The site on this target, an unannotated protein from a freshwater metagenome (possibly one domain of it), poses a mixed chemical problem. It combines an exposed strand edge, whose backbone needs hydrogen-bond partners, with helices where hydrophobic side chains lie among polar and positively charged ones. Every structure and outcome here is computed, and no binding has been measured.

Target sequence: MATVRLRRGAQEDVAKADGSQLSAIANGLKKLQVSPDLRGEALGDNLAGYRKLVLGCRKLRIVYKYDPLEDLVIVIAIGRRRDEEVYKLALSRISDDSADSLGDI

Starting design, a minibinder of 88 residues: MSKNMKRALEVYEKLKELAEKRGGASVRIFLRRDGDRVTAIIEVRLDDDENIDEFMLVLAEKAPGAKAISITADGIIIELDVEEEEEQ

Predicted starting complex, target first:
């Protein structure tokens, strides 16, 4: 089973959830431990290489990346699809990460 | 005892109370030195199919900004920085 790790931003996203949202998030995180590269849907364009999982409440998405070498799921953002909220969060967070790790090829 | 260590122990005790109340879970805490930093490692071991919702609720309230929160095959691991040298 894969390890599912919450990045700093994703931890903040969990902290904002209400009880029913938290339950859906927790279930989603557990699901990502099994075949995370086959779950959800692959994202394209500026989020290529990332995936989304639609949660049971259908208002929320988990945006994540799977590292098969480490068998590790890195959760980038959790949020609503409305107004592309979760995708905007993910983009801002990976842009910062890309800048930090740009020279580490 | 540092402020961060007191917070880590508070998180540990809350999770331990929850685990004892529910059953099917156990909680450990230990320290690990990572270079110049000391990290409290809180390990929540869950029996199969145990719901993690209540543990996630405690973590959302008590451990914002943890170094890492990881959901593993055996449960949940929380890493909290507990030693930070204040410098002149």
């Amino acid at each position: 089973m894969a390890t599912v790790r919450l990045r700093r931003g994703a931890q903040e996203d969990v902290a904002k959830a209400d009880g029913s949202q938290l339950s859906a998030i927790a279930n989603g995180l557990k699901k990502l431990q099994v075949s995370p590269d086959l779950r959800g849907e692959a994202l394209g364009d500026n989020l290529a290489g990332y995936r989304k999982l639609v949660l049971g409440c259908r208002k929320l998405r988990i945006v994540y990346k799977y590292d098969p070498l480490e068998d590790l799921v890195i959760v980038i953002a959790i949020g609503r699809r409305r107004d592309e909220e979760v995708y905007k969060l993910a983009l801002s967070r990976i842009s910062d990460d890309s800048a930090d790790s740009l020279g580490d090829i | 005892m540092s402020k961060n260590m007191k917070r880590a122990l508070e998180v540990y005790e809350k999770l331990k109370e929850l685990a004892e109340k529910r059953g099917g879970a156990s909680v450990r805490i230990f320290l690990r030195r990572d270079g110049d930093r000391v990290t409290a490692i809180i390990e929540v071991r869950l029996d199969d199919d145990e719901n993690i919702d209540e543990f996630m609720l405690v973590l959302a309230e008590k451990a914002p900004g943890a170094k890492a929160i990881s959901i593993t095959a055996d449960g949940i691991i929380i890493e909290l920085d507990v030693e930070e040298e204040e410098e002149q």

The binder's third strand pairs with the target's edge, Ile69 and Ile71 making backbone hydrogen bonds to target Leu6 and Val4, while Ser70 hydrogen-bonds to target Arg5. The flanking loops reach target Gln11, Gln33 and Met1. The binder's second helix lies against target Leu22, Ser23, Ala26 and Lys30. Each variant is made from, and compared with, the best design so far, called the working design.

L57R with A68L is expected to lower affinity for the target. On the binder's second helix, Arg57 still packs against target Leu22, but brings a charge to a hydrophobic contact. On the third strand, Ala68 only grazes target Gln11, whereas Leu68 rests on target Arg5, and that arginine's hydrogen bond with binder Ser70 disappears. Either edit could be responsible, and neither is kept.

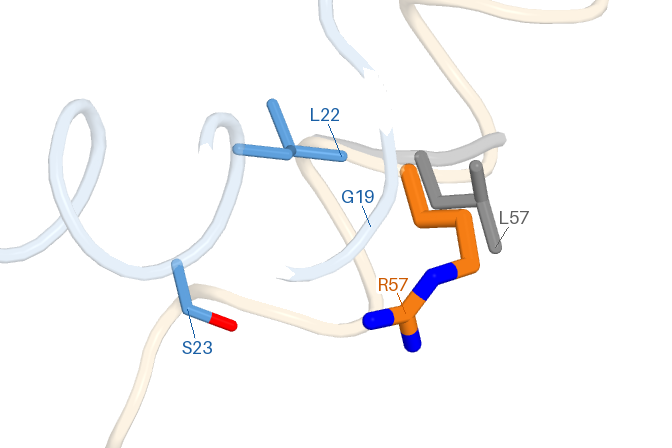
L57R beside target Gly19, Leu22 and Ser23, with the old side chain gray, the new one orange and target residues blue. Each close-up shows one of several predicted models, with close polar atoms joined by dashes; a bond that most other predictions lack is treated as absent in the text.

The variant with E10A and A68F is predicted to bind about as well as the working design. Position 10, on the binder's first helix, makes no lasting target contact either way. Phe68 lies against target Arg5. Binder Asp49 gains a salt bridge to target Lys30 and Met56 reaches target Val14, while Ile52 leaves target Ala26. The working design stays as it is.

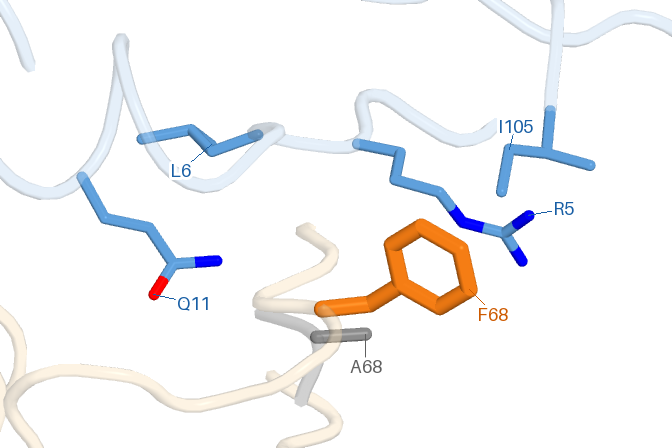
A68F with target Arg5, Leu6, Gln11 and Ile105.

M56K with A73V is likely to be highly detrimental to binding, and is dropped. The complex cannot be modelled reliably. Beforehand, binder Met56 packs against target Leu22, and the loop residue Ala73 against target Met1. Putting a charged lysine against a leucine is a plausible cause, though the valine may contribute.

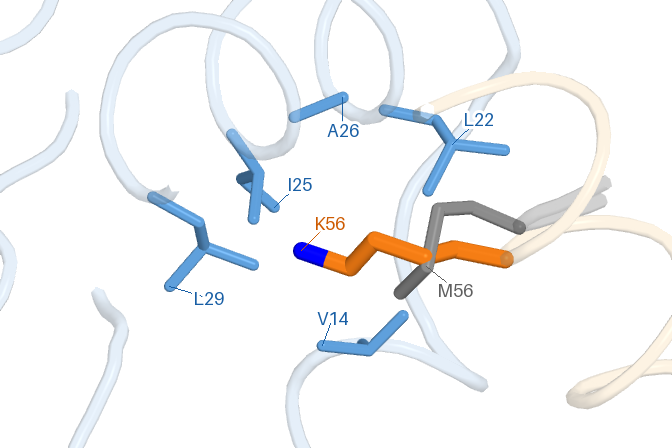
M56K, laid onto the working design's pose, among target Val14, Leu22, Ile25, Ala26 and Leu29.

Against the working design, the variant with I71L and T72L ranks lower for predicted binding. Binder Leu71 keeps the strand pairing and the contact with target Leu29, and adds target Lys30 and Gln33. Leu72, in the next loop, keeps the backbone bond to Gln33 and rests on target Thr3. However, binder Ile52 leaves target Ala26 and Asp53 loses its hydrogen bond to target Ser23, suggesting that the new packing displaces the helix. Both edits are discarded.

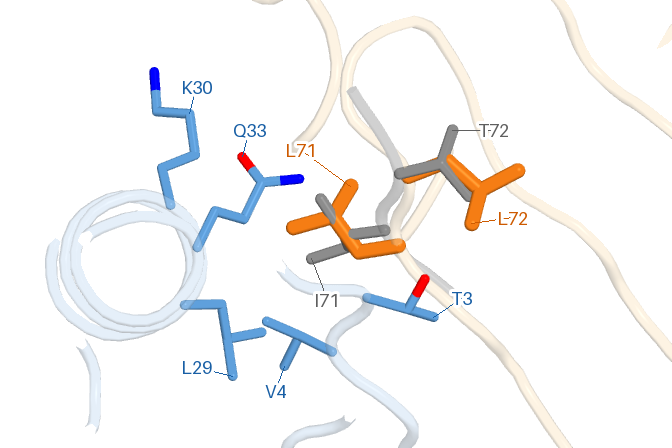
I71L and T72L with target Thr3, Val4, Leu29, Lys30 and Gln33.

For G65N with S70V, the predicted outcome is a loss of affinity. In the binder loop before the third strand, Gly65 brushes target Gln11, while Asn65 finds no consistent partner. Val70 touches target Arg5 but lacks the hydroxyl that lets serine hydrogen-bond to it, which may explain the loss. Neither edit carries forward.

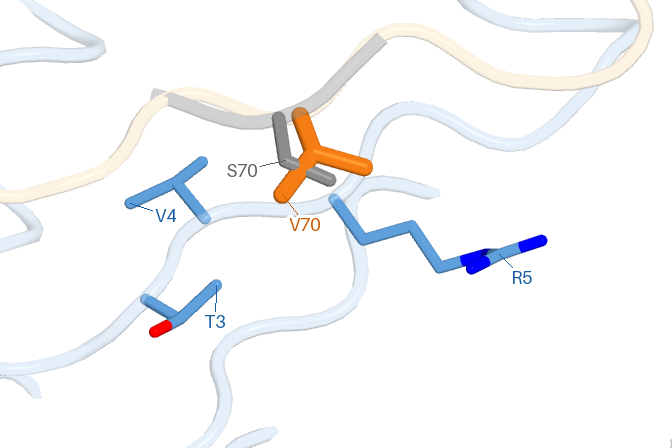
S70V facing target Thr3, Val4 and Arg5.

S70T alone is expected to lower affinity. Threonine retains a hydroxyl, yet the hydrogen bond to target Arg5 goes, leaving only glancing contact with target Thr3, Val4 and Arg5. Its extra methyl group may turn the hydroxyl away from the arginine. The binder keeps Ser70.

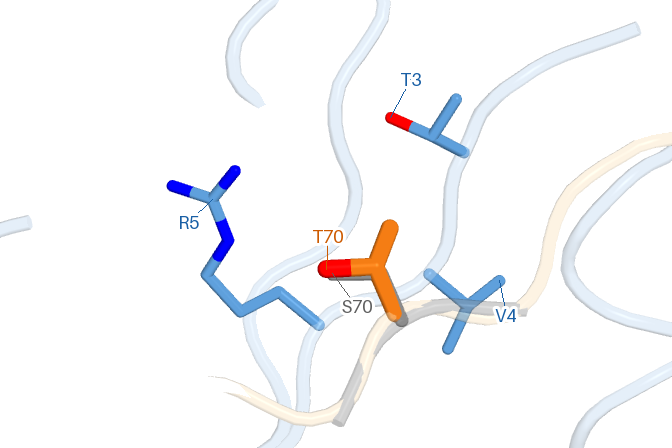
S70T facing target Thr3, Val4 and Arg5.

The variant with A66N and I71S is predicted to be a much weaker binder, and is set aside. No dependable binding mode emerges. In the working design, the backbone of loop residue Ala66 bonds to target Gln11, and Ile71 packs against target Leu29. A small, polar serine would probably leave that hydrophobic surface uncovered, but the effect of Asn66 cannot be separated out.

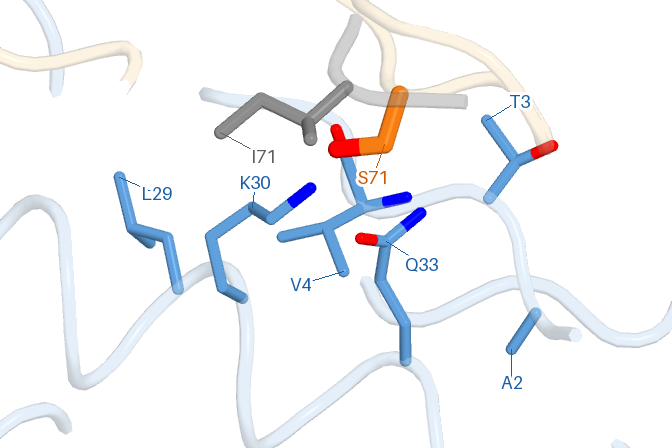
I71S, laid onto the working design's pose, with target Ala2, Thr3, Val4, Leu29, Lys30 and Gln33.

A73P is likely to be neutral for binding. Proline rests against target Met1 just as alanine does, so this binder loop appears to tolerate a rigid ring without profiting from it. Ala73 stays.

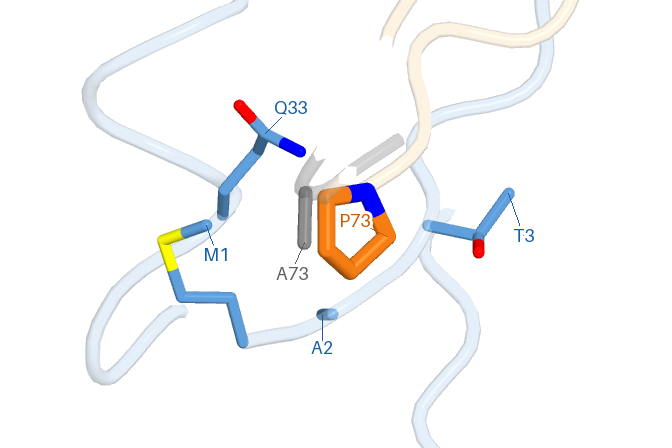
A73P near target Met1, Ala2, Thr3 and Gln33.

The variant with G65K and S70D ranks higher for predicted binding. Binder Asp70 replaces serine's hydrogen bond with a salt bridge to target Arg5, and packs against that residue and target Thr3. Lys65, like the glycine, only skims target Gln11. Pairing a carboxylate with the arginine is the likelier source of the gain, although the edits are not tested apart. Both enter the working design.

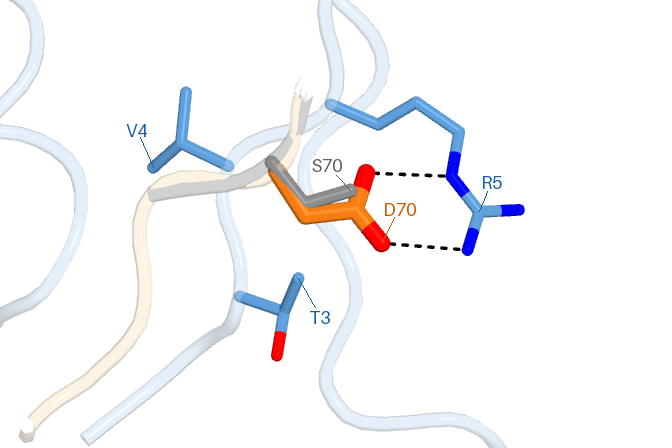
S70D facing target Thr3, Val4 and Arg5.

For K65L with I71V, the prediction is a loss of affinity. Binder Leu65 makes only faint contact with the polar target residues Arg8, Gln11 and Glu12. Val71 still pairs with target Val4, but loses the packing on target Leu29 and a backbone bond that Ile71 now makes to target Gln33. Binder Ile52 also leaves target Ala26. Valine may simply be too short, and the pair is not kept.

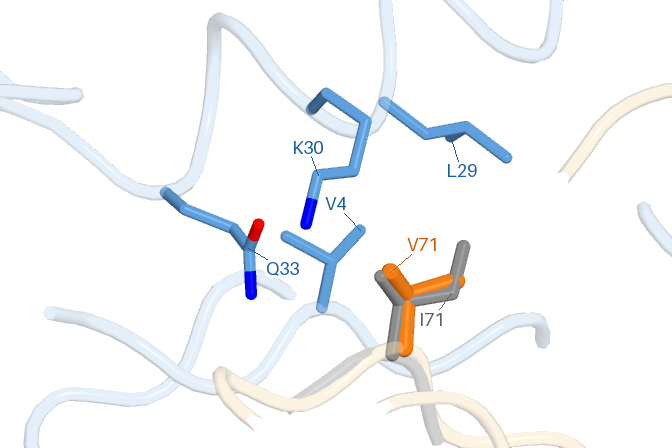
I71V with target Val4, Leu29, Lys30 and Gln33.

K67W is expected to leave affinity intact. Lys67, on the binder's third strand, has no stable target contact, and tryptophan merely brushes target Leu6, Arg7 and Gln11. The large ring apparently finds nothing to settle into, so Lys67 remains.

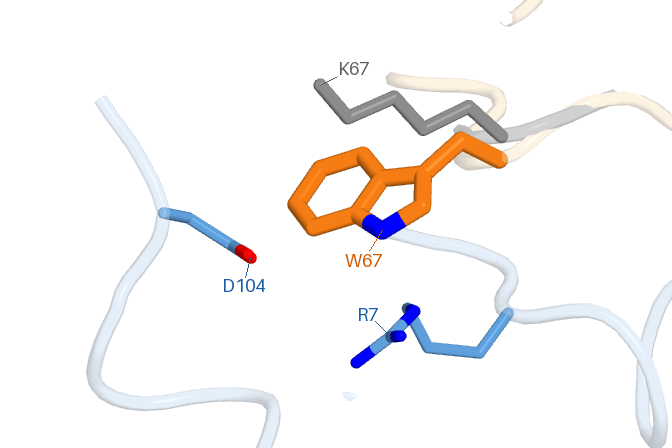
K67W near target Arg7 and Asp104.

The variant with K16R and T39S is predicted to be a stronger binder, and becomes the working design. Position 16 lies on the binder's first helix and position 39 on its second strand, and neither holds a target contact before or after. The contacts do not explain this gain.

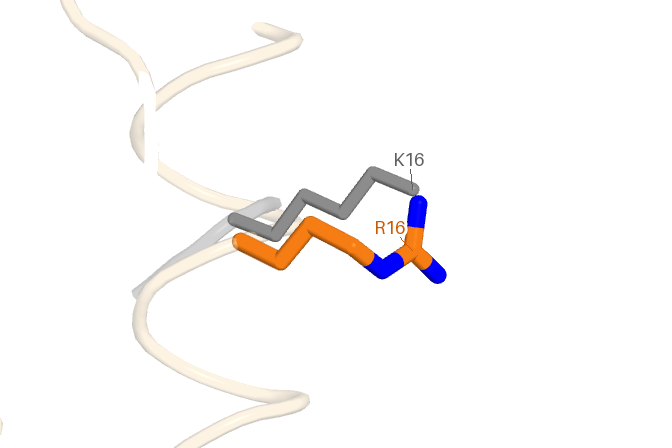
K16R, with no target residue close enough to be drawn.

A68L alone is likely to be highly detrimental to binding, and is dropped. Binder Ala68 by now packs against target Arg5, and with leucine there the complex has no trustworthy model. The branched side chain may fit poorly beside the arginine. Leucine does reach Arg5 in the earlier L57R pairing, where Ser70 loses its bond, so interference with position 70 is one possible reading.

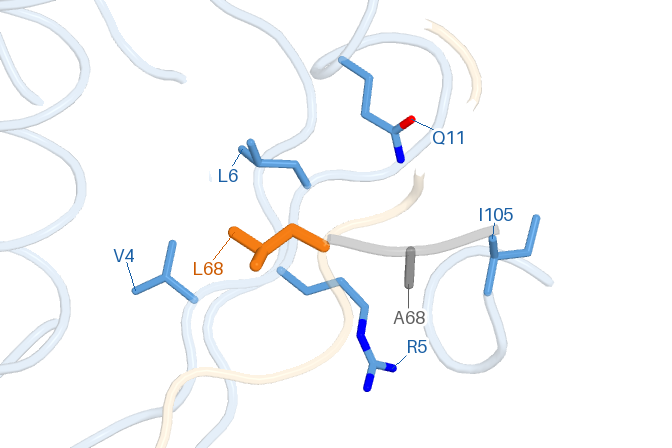
A68L, laid onto the working design's pose, with target Val4, Arg5, Leu6, Gln11 and Ile105.

The variant with A68D and I69F ranks lower for predicted binding. Binder Asp68 adds a salt bridge to target Arg5, and Phe69 keeps isoleucine's strand pairing and its contacts with target Leu6 and Gln11. The binder's second helix gains contacts with target Val14, Leu22 and Lys30, but Ile52 leaves target Ala26, and binder Ala66 loses its backbone bond to Gln11. A second acid may add little when Asp70 already engages the arginine. Neither edit is retained.

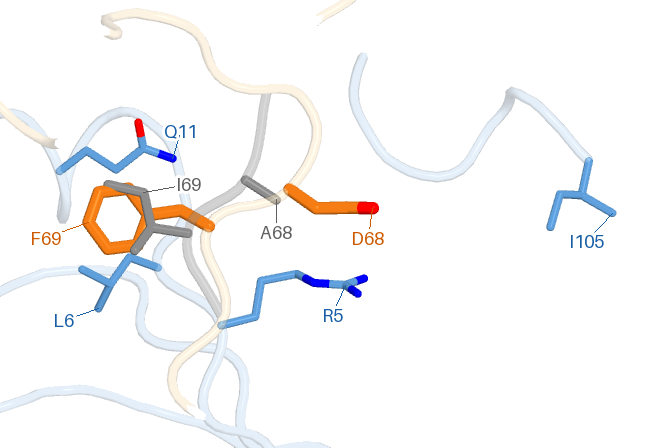
A68D and I69F with target Arg5, Leu6, Gln11 and Ile105.

For A66S with K67M, the predicted outcome is a large loss of affinity. The backbone bond to target Gln11 moves from binder position 66 to Met67, which as lysine only grazes that residue. Binder Lys65 gains a salt bridge to target Glu12, while Ala68 comes off target Arg5. This suggests an unfavorable shift of the loop and the start of the strand, and both edits are discarded.

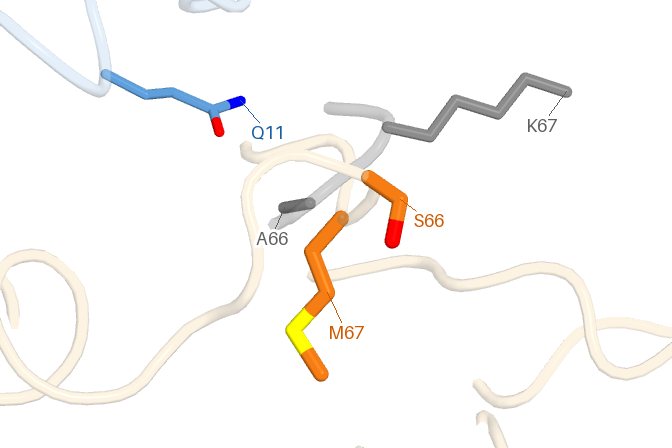
A66S and K67M beside target Gln11.

A68F alone is expected to raise affinity, and joins the working design. Like alanine, binder Phe68 packs against target Arg5, but a flat aromatic ring can offer an arginine more surface and a cation–π interaction, which leucine cannot. Binder Lys65 also comes to rest on target Arg8. The same edit makes no clear difference earlier, alongside E10A and before Asp70 is present, so its benefit seems to depend on context.

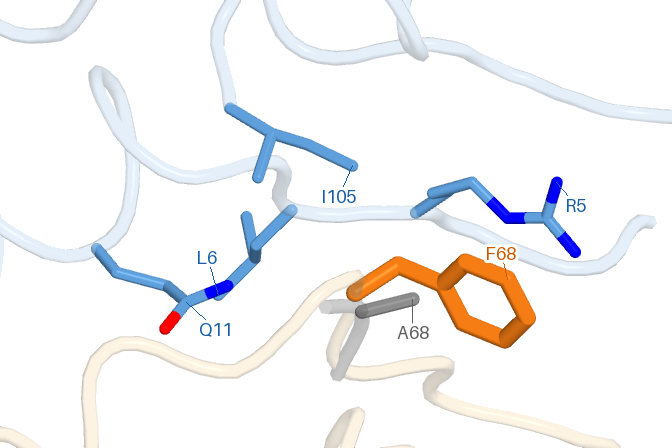
A68F with target Arg5, Leu6, Gln11 and Ile105.

The variant with K65G and F68E is predicted to be a much weaker binder. Binder Gly65 retains a backbone bond to target Arg8 but loses lysine's packing there. Glu68 still contacts target Arg5 and forms a salt bridge with it, while binder Asp49 and Ala60 reach target Lys30 and Ala15. These additions apparently cannot make up for removing the ring and the lysine together, so Lys65 and Phe68 stay.

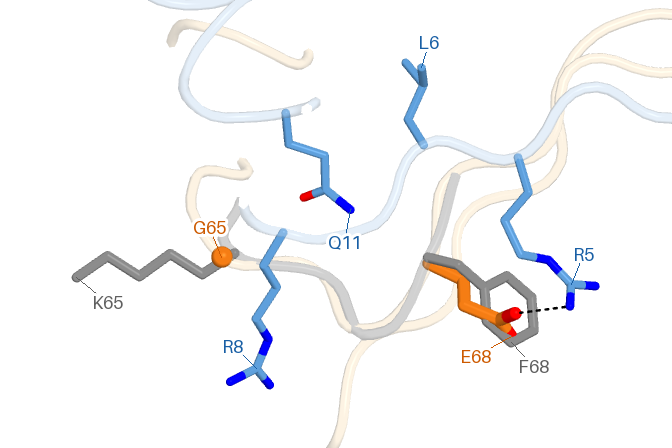
K65G and F68E with target Arg5, Leu6, Arg8 and Gln11.

M56I with I69W is likely to be neutral for binding. Binder Met56 now touches the target only lightly, whereas Ile56 packs against target Ala26 as Ile52 leaves it. Trp69 preserves the strand pairing and packing, reaches target Val14 and hydrogen-bonds to target Gln11. Smaller gains appear at target Ala15 and Lys30, yet the fuller interface brings no clear predicted advantage, and the working design is unchanged.

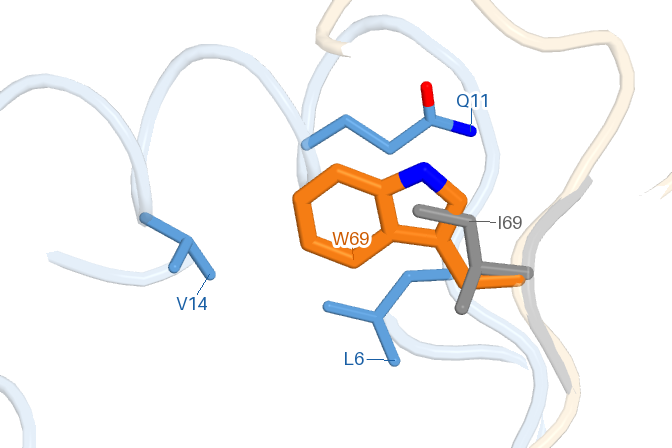
I69W with target Leu6, Gln11 and Val14.

The best design overall carries K16R, T39S, G65K, A68F and S70D. It is predicted to bind far better than the start, and its interface is modelled with confidence.

Final design: MSKNMKRALEVYEKLRELAEKRGGASVRIFLRRDGDRVSAIIEVRLDDDENIDEFMLVLAEKAPKAKFIDITADGIIIELDVEEEEEQ

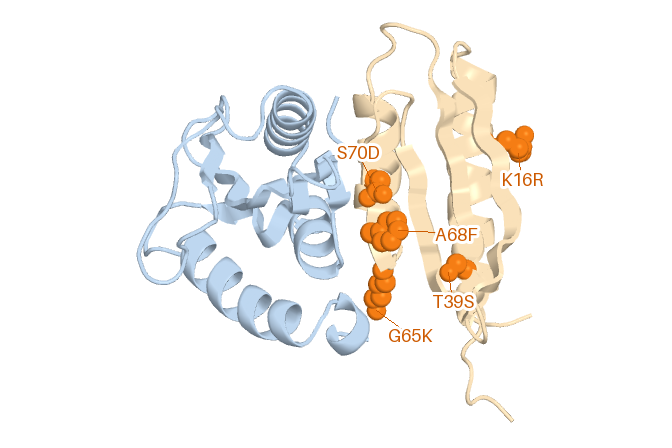
The final complex, with the target pale blue, the binder pale orange and side chains that differ from the start as orange spheres.

For this target, the predictions favor a binder strand that pairs with target Val4 and Leu6 and meets target Arg5 with two complementary side chains: aspartate at binder position 70 and phenylalanine at 68. Binder position 71 appears to suit isoleucine, which covers target Leu29, while 69 takes a hydrophobic residue and may have room for a larger one. In the flanking loops, the predictions favor keeping binder Lys65 against target Arg8, the backbone bonds from Ala66 and Thr72 to target Gln11 and Gln33, and alanine or proline at 73 against target Met1. The second helix supplies hydrophobic packing through binder Ile52, Leu57 and Ala60 against target Val14, Leu22, Ala26 and Lys30.

The clearest substitutions to avoid are leucine at binder position 68 and threonine at 70, each unfavorable in the predictions when made alone. Paired edits also caution against positive charges at 56 or 57, acids at 68, valine at 70, replacing Ile71 and disturbing Ala66. An extra contact or salt bridge does not by itself mean better predicted binding.